Side-chain replacements in a nanobody against a Dialister DUF739 family protein

Target sequence: MRGKERPKFKYDYLRGFIRENFETLANYASFLGISPSTLNDRLNGNTSFTQDDIYKTANFALDRKLTAAEVDLLFFNF

Starting nanobody: QVQLVESGGGLVQAGGSLRLSCAASRRDDSIKNMAWFRQAPGKEREFVAKILLRRGGTTYGDSVKGRFTISRDKGKNTVYLQMDSLKPEDTAVYYCAAGERSTWRISEEAQDYWGQGTQVTVSS

Structure prediction before any mutation:
Amino acid sequence: MRGKERPKFKYDYLRGFIRENFETLANYASFLGISPSTLNDRLNGNTSFTQDDIYKTANFALDRKLTAAEVDLLFFNF
Amino acid sequence: QVQLVESGGGLVQAGGSLRLSCAASRRDDSIKNMAWFRQAPGKEREFVAKILLRRGGTTYGDSVKGRFTISRDKGKNTVYLQMDSLKPEDTAVYYCAAGERSTWRISEEAQDYWGQGTQVTVSS
Repeated sequence: MRGKERPKFKYDYLRGFIRENFETLANYASFLGISPSTLNDRLNGNTSFTQDDIYKTANFALDRKLTAAEVDLLFFNF
Repeated sequence: QVQLVESGGGLVQAGGSLRLSCAASRRDDSIKNMAWFRQAPGKEREFVAKILLRRGGTTYGDSVKGRFTISRDKGKNTVYLQMDSLKPEDTAVYYCAAGERSTWRISEEAQDYWGQGTQVTVSS
């Protein structure tokens, strides 16, 4: 179990990606199969995006797979 | 131009079900998504459901999630909207739409072609 201090990722690029490709947070939450409140918790850093969330985004959000650099920018940006 | 033809609308009691169909007038491989929108009297048109034809992924408007299901025929540009647990507030003209991009965007601007609409009326 990790301690209290863990990376606080910045999701500014992910928020832009959501606006461009999903228009609303609610639509992206639906795409991930989670509630809007759960998505907000993740975007605010209260909980982490799961492997499943990242997998779905990387493989199914666009008409192509995201590159490793794109995944890094969206989910692992400091 | 692609023409979209909706069918299956009608009058139904609250709690009932209807199934809408939408067919393109001819096959057009450039169609990448199909969607349903609806417009109640005095309201703006609202997003109901979308399916990405190549990938089969779906998304739903909040007010219909869990009650409506969009699906398609394989090998055709025909989609269906199964509407279960219907409520009076589902009363609207339902429009089929289609777009040439494979996008999760739900706005009307993401759609290139529109049907004439079919009336769904849900009575108490």

The starting binder met a patch of target helices and loops through CDR2 and CDR3. The patch offered an acidic, polar stretch from Glu20 to Asn27, the rings of Phe22 and Phe31, and exposed backbone from Phe60 to Asp63. Numbering runs sequentially along each chain, without an antibody scheme. All structures and binding outcomes here were computed, and none was measured. Each mutant was built from and compared with the reference, the best design up to that point.

Mutant 1 had serine in place of Arg105, tryptophan in place of Ile106 and phenylalanine in place of Ser107. All three original residues had engaged the target's Glu23, the arginine through a salt bridge, and Arg105 had also bonded to the backbone of Glu20 and Asn21. Introduced into the binder, the replacements gave a predicted affinity that was severely compromised. No reliable pose emerged. Removing a positive charge and a hydroxyl beside a carboxylate may have contributed.

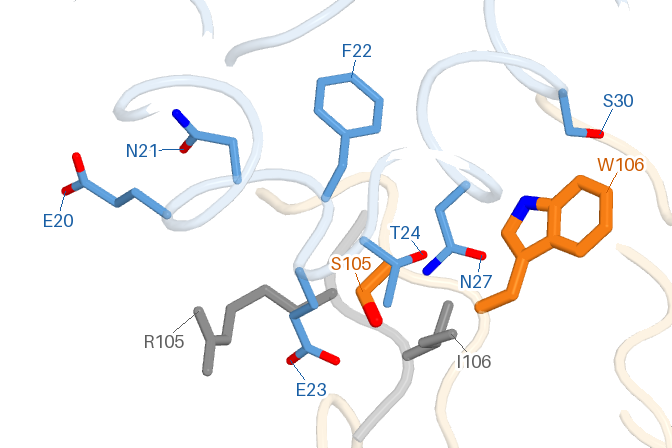
Serine at 105 and tryptophan at 106 near target Glu20, Asn21 and Glu23, with old side chains gray, new ones orange and target residues blue. Throughout, dashed lines are the polar contacts of just the one model drawn; the text goes by what most predictions agree on, which may be fewer bonds.

Mutant 2 carried histidine in place of Arg55 and tyrosines in place of Arg105 and Ser107. Arg55 had hydrogen-bonded to the target backbone at Phe60 and Leu62, while the other two held Glu23. In this variant, the binder's modelled hold on the target was much weaker, and its placement was uncertain. Rings probably could not reproduce the reach and hydrogen bonding of the arginines.

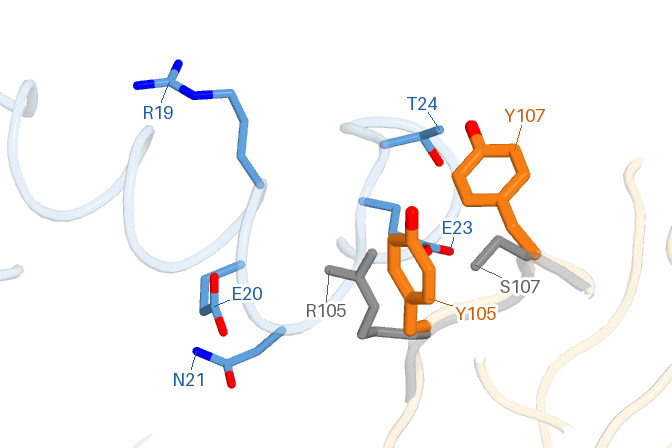
Tyrosines at 105 and 107, overlaid on the earlier pose near target Glu20, Asn21 and Glu23.

Mutant 3 had asparagine in place of Thr59, a CDR2 residue that had hydrogen-bonded to the target's Asn27. The complex was predicted to bind more tightly than the reference. The new amide bonded to Asn27, its backbone and Ser30. The binder's Tyr60 and Lys65 also gained bonds to Ser30, and Ile106 settled against Asn27. This wider polar network likely explained the gain, and the mutant became the reference.

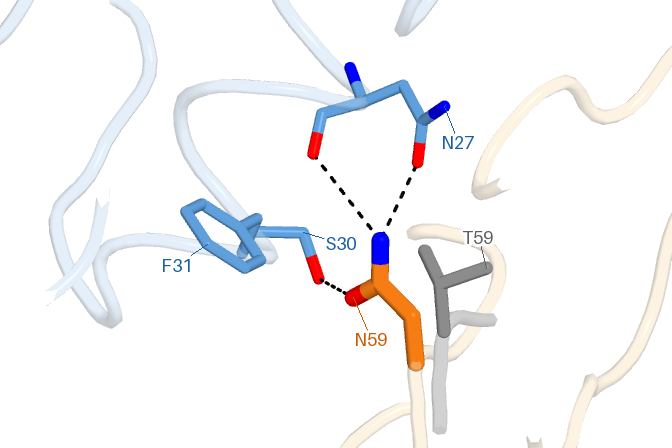
Asparagine in place of Thr59, beside target Asn27, Ser30 and Phe31.

Mutant 4 put methionine in place of Arg55 and lysines in place of Arg105 and Ser107, residues that had gripped the target's Phe60 to Asp63 and Glu20 to Glu23. The replacements greatly compromised predicted affinity, leaving no dependable pose. Positive charge near Glu23 was apparently insufficient, although losing Arg55 could equally have been responsible.

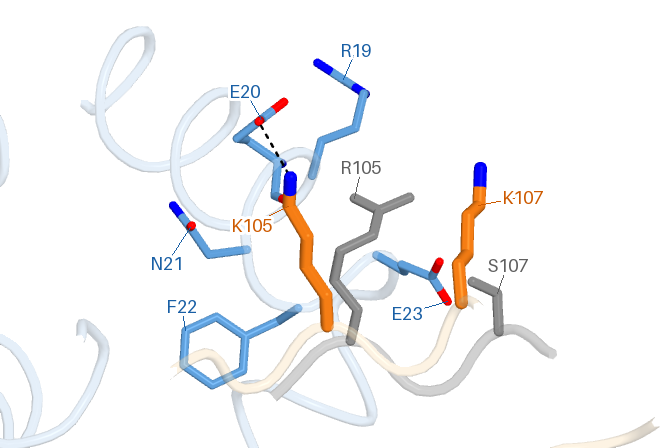
Lysines at 105 and 107 near target Glu20, Asn21 and Glu23.

Mutant 5 combined threonine in place of Asn59, proline in place of Ser102 and leucine in place of Ile106. The outgoing residues had touched the target's Asn27 and Ser30, Asp63, and Glu23 and Asn27, respectively. The binder's computed hold was weaker. Thr59 bonded to Ser30 but not Asn27, Pro102 still rested on Asp63, and Leu106 lacked the backbone bond to Glu23. The binder's Lys65 also released Ser30. The thinner hydrogen bonding may have caused the decline.

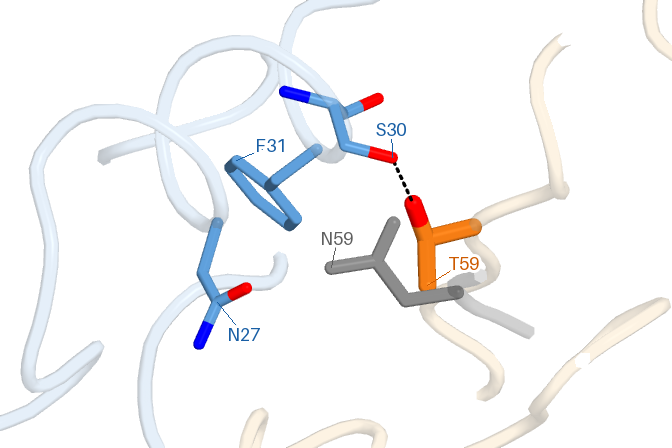
Threonine in place of Asn59, beside target Asn27, Ser30 and Phe31.

Mutant 6 had serine in place of Arg55, asparagine in place of Thr103 and methionine in place of Ile106. Arg55 had bonded to the target's Phe60 and Leu62, Thr103 had grazed Asn21, and Ile106 had met Glu23 and Asn27. The complex was predicted to bind far less tightly than the reference and had no trustworthy pose. Serine was probably too short to stand in for arginine, though its effect was not isolated.

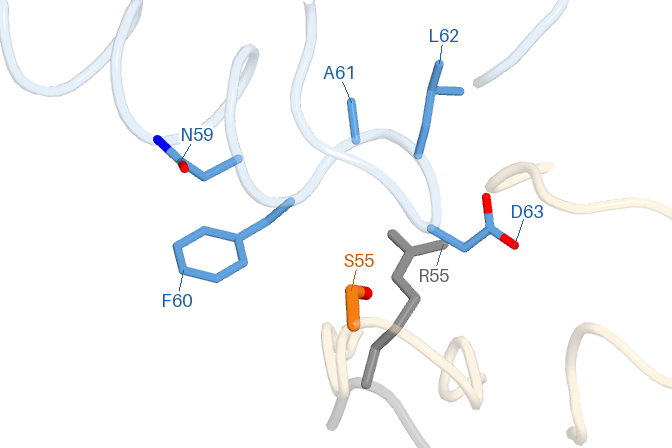
Serine in place of Arg55, near target Phe60, Leu62 and Asp63.

Mutant 7 had only asparagine in place of Ile106, which had lain against the target's Asn27 and bonded to Glu23 through its backbone. Predicted affinity was severely compromised. With no convincing pose, the contacts could not explain why this binder tolerated the replacement so poorly.

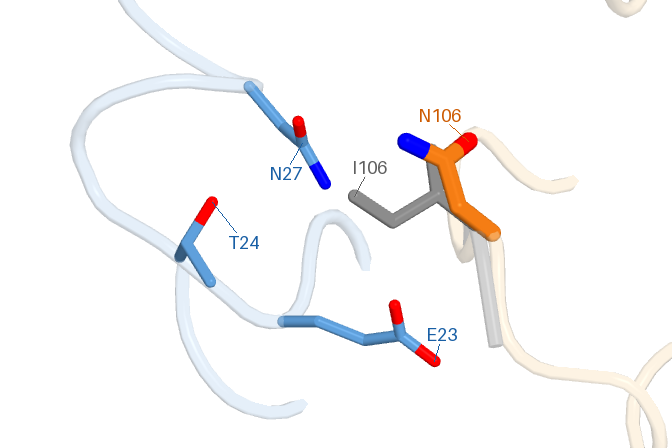
Asparagine in place of Ile106, near target Glu23, Thr24 and Asn27.

Mutant 8 carried arginine in place of Ser102, isoleucine in place of Arg105 and valine in place of Ile106. Ser102 had rested on the target's Asp63, and the other two had covered Glu20, Asn21, Glu23 and Asn27. The modelled hold was much weaker, with no settled pose. Any attraction between the new arginine and Asp63 apparently failed to offset the disruption.

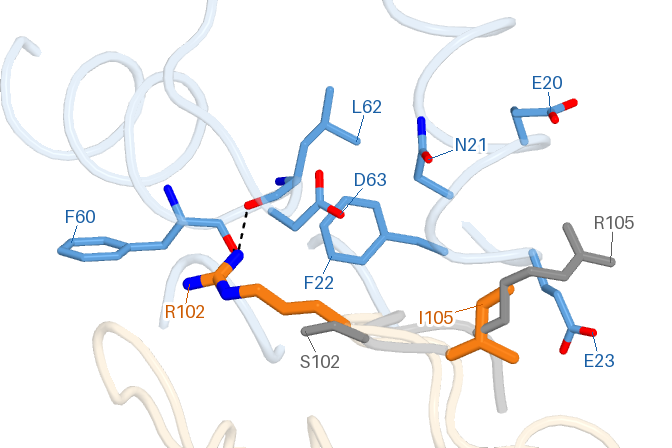
Isoleucine at 105 and arginine at 102, with target Glu20, Glu23 and Asp63.

Mutant 9 had leucine in place of Trp104, which had packed against the target's Phe22, Phe31 and Ala61 and bonded to Asn27 and the Phe60 backbone. The complex was predicted to bind about as tightly as the reference, which was retained. Leucine kept both phenylalanine contacts and the backbone bond to Asn27, suggesting that a smaller hydrophobic group sufficed. The binder's Leu52 and Arg54 gained contacts around Asp63, while Arg105 lost its salt bridge and Arg55 its bond to Leu62.

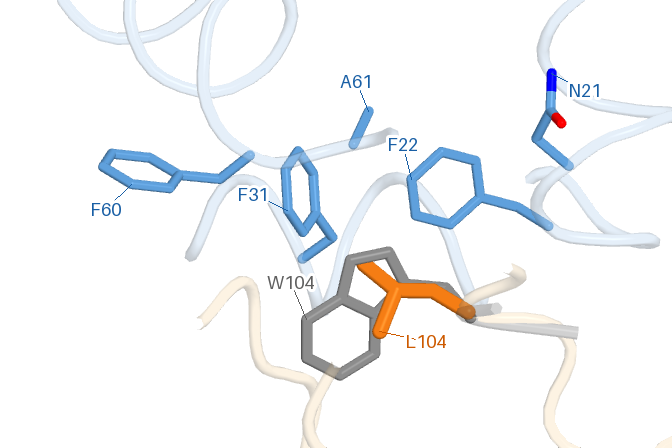
Leucine in place of Trp104, with target Phe22, Phe31, Phe60 and Ala61.

Mutant 10 combined threonine in place of Asn59, leucine in place of Trp104 and asparagine in place of Ile106. The old residues had contacted the target's Asn27 and Ser30, the two phenylalanines, and Glu23 and Asn27, respectively. Together the replacements greatly improved predicted affinity, and this became the reference. Thr59 bonded to Asn27 and Ser30 and packed on Phe31. Leu104 kept the phenylalanines and added a backbone bond with Asn21, Asn106 retained isoleucine's contacts, and Ser102 gained a bond to the Asp63 backbone. Alone, Leu104 had been neutral and Asn106 very damaging, so the replacements appeared interdependent. Perhaps the smaller leucine let the loop seat differently.

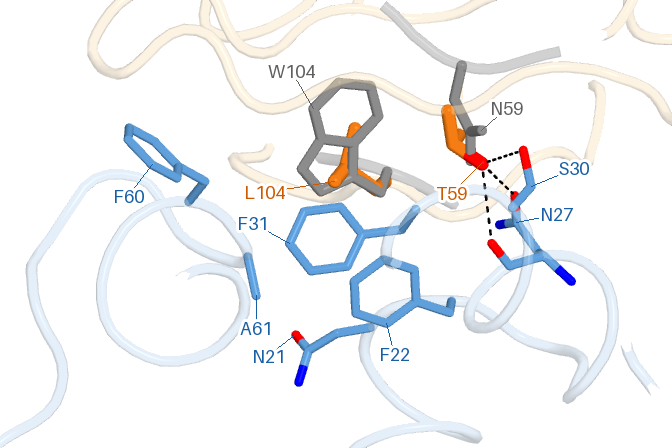
Leucine at 104 and threonine at 59, with target Asn21, Phe22, Asn27, Ser30 and Phe31.

Mutant 11 had asparagines in place of Gly57 and Ser102, and tyrosine in place of Thr103. Gly57 had brushed the target's Phe31 and Phe60, while Ser102 and Thr103 had bonded to the backbone of Asp63 and Asn21. The computed hold was much weaker, and no pose could be trusted. All three side chains grew, so crowding was a plausible cause.

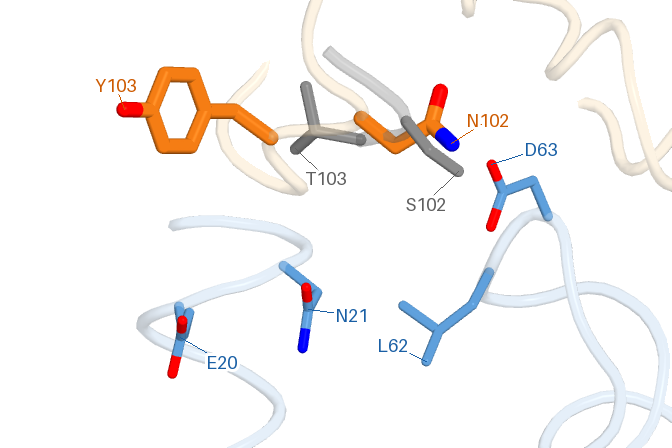
Asparagine at 102 and tyrosine at 103, overlaid on the earlier pose near target Asn21 and Asp63.

Mutant 12 had glycine in place of Glu109, a CDR3 residue without lasting target contact. The complex was predicted to bind about as tightly as the reference, which stayed. Glycine made no steady contact either, consistent with a position outside the interface.

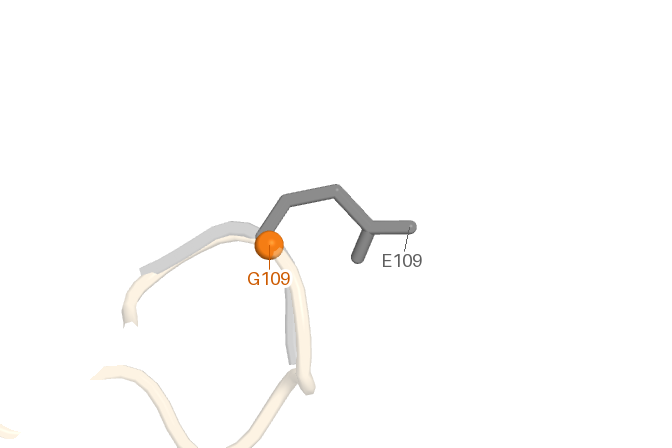
Glycine in place of Glu109, with no target residue near enough to be drawn.

Mutant 13 had serine in place of Thr103, which had hydrogen-bonded to the target's Asn21 backbone. Predicted affinity was essentially conserved, and the replacement was not carried forward. Serine touched Asn21 without that bond, and the binder's Arg105 lost contact with Phe22, so neither interaction seemed essential.

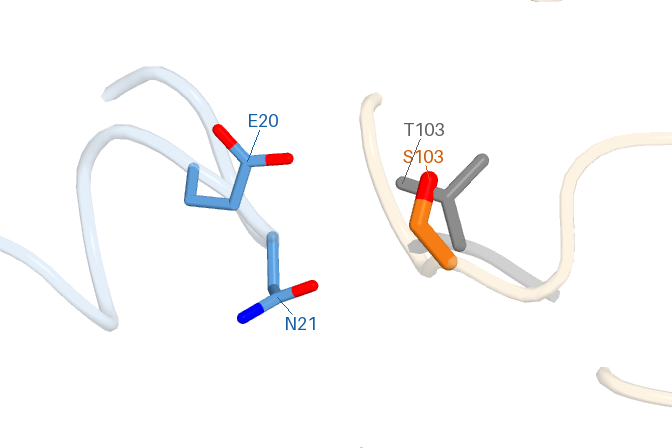
Serine in place of Thr103, beside target Glu20 and Asn21.

Mutant 14 put proline in place of Ser102, serine in place of Thr103 and leucine in place of Asn106. The originals had bonded to the target's Asp63, Asn21 and Glu23, respectively. The modelled hold was much weaker, and the pose was unresolved. Since Ser103 alone was tolerated, suspicion fell on the other two, both also present in mutant 5. Proline lacks a hydrogen-bond donor and restricts the backbone.

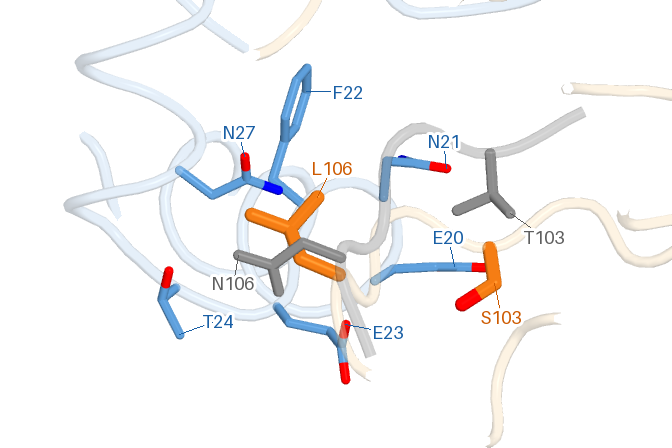
Leucine at 106 and serine at 103, overlaid on the earlier pose near target Asn21, Glu23 and Asn27.

Mutant 15 carried tyrosine in place of Leu52, isoleucine in place of Thr59 and lysine in place of Arg105. These had contacted the target's Leu62, then Asn27, Ser30 and Phe31, and Glu20 through Glu23, respectively. The complex was predicted to bind far less tightly than the reference. The binder adopted a different pose, with Tyr52 on the target's Tyr13 and Leu73, Ile59 on Glu70 and Lys105 on Glu20. Losing the hydrogen bonds of Thr59 and Arg105 may have unseated it.

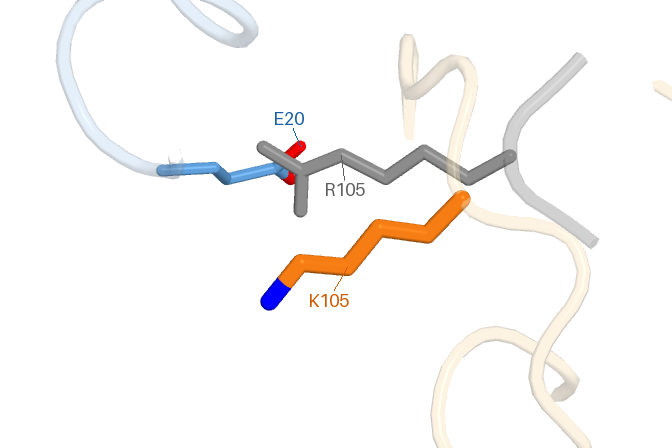
Lysine in place of Arg105 near target Glu20, with the old binder overlaid on the new pose.

Mutant 16 had glycines in place of Leu52 and Asn106, and glutamine in place of Arg105. Leu52 had packed on the target's Leu62, and the other two had spanned Glu20 to Glu23 and Asn27. Predicted affinity was severely compromised, without a credible pose. The glycines probably removed packing and loosened the loops, while glutamine lacked arginine's charge.

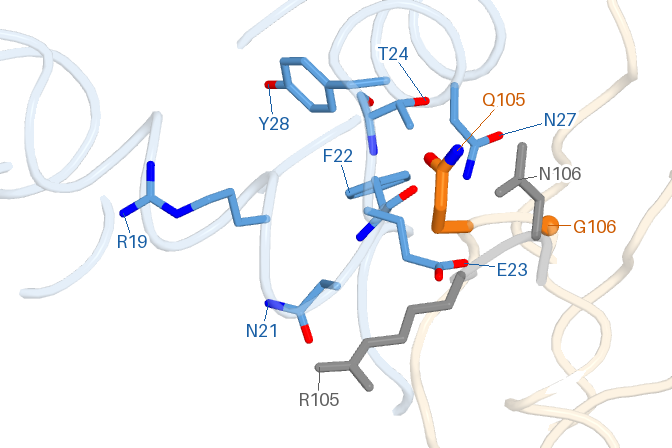
Glutamine at 105 and glycine at 106, overlaid on the earlier pose near target Asn21, Glu23 and Asn27.

The best design was mutant 10, with a confidently modelled interface and predicted binding far stronger than at the start. Because position 59 had returned to threonine, it differed from the starting binder only by Leu104 and Asn106.

Final sequence: QVQLVESGGGLVQAGGSLRLSCAASRRDDSIKNMAWFRQAPGKEREFVAKILLRRGGTTYGDSVKGRFTISRDKGKNTVYLQMDSLKPEDTAVYYCAAGERSTLRNSEEAQDYWGQGTQVTVSS

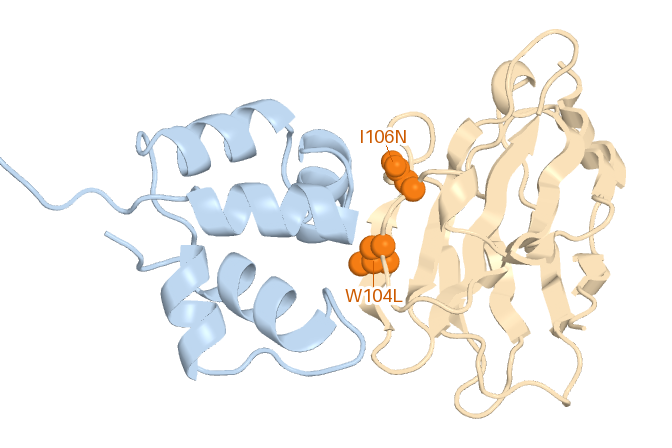
The final complex, with the target pale blue, the binder pale orange and side chains differing from the start as orange spheres.

For this target, the predictions favored a hydrophobic side chain at binder position 104 against Phe22 and Phe31, best as leucine paired with asparagine at 106. They favored threonine or, depending on context, asparagine at 59 to bond with Asn27 and Ser30. Arg105 along the target's Glu20 to Glu23, Ser107 bonding to Glu23 and Ser102 beside Asp63 were worth keeping. So was Arg55, which finally bonded to the target's Asn59 and lay against Asp63 and Arg64. Every mutant replacing one of these four fared worse, though always alongside other replacements. Serine at 103 and glycine at 109 were tolerated. The predictions argued against Asn106 with Trp104 retained, and against combinations that crowded the CDR3 contact residues or stripped their hydrogen bonds.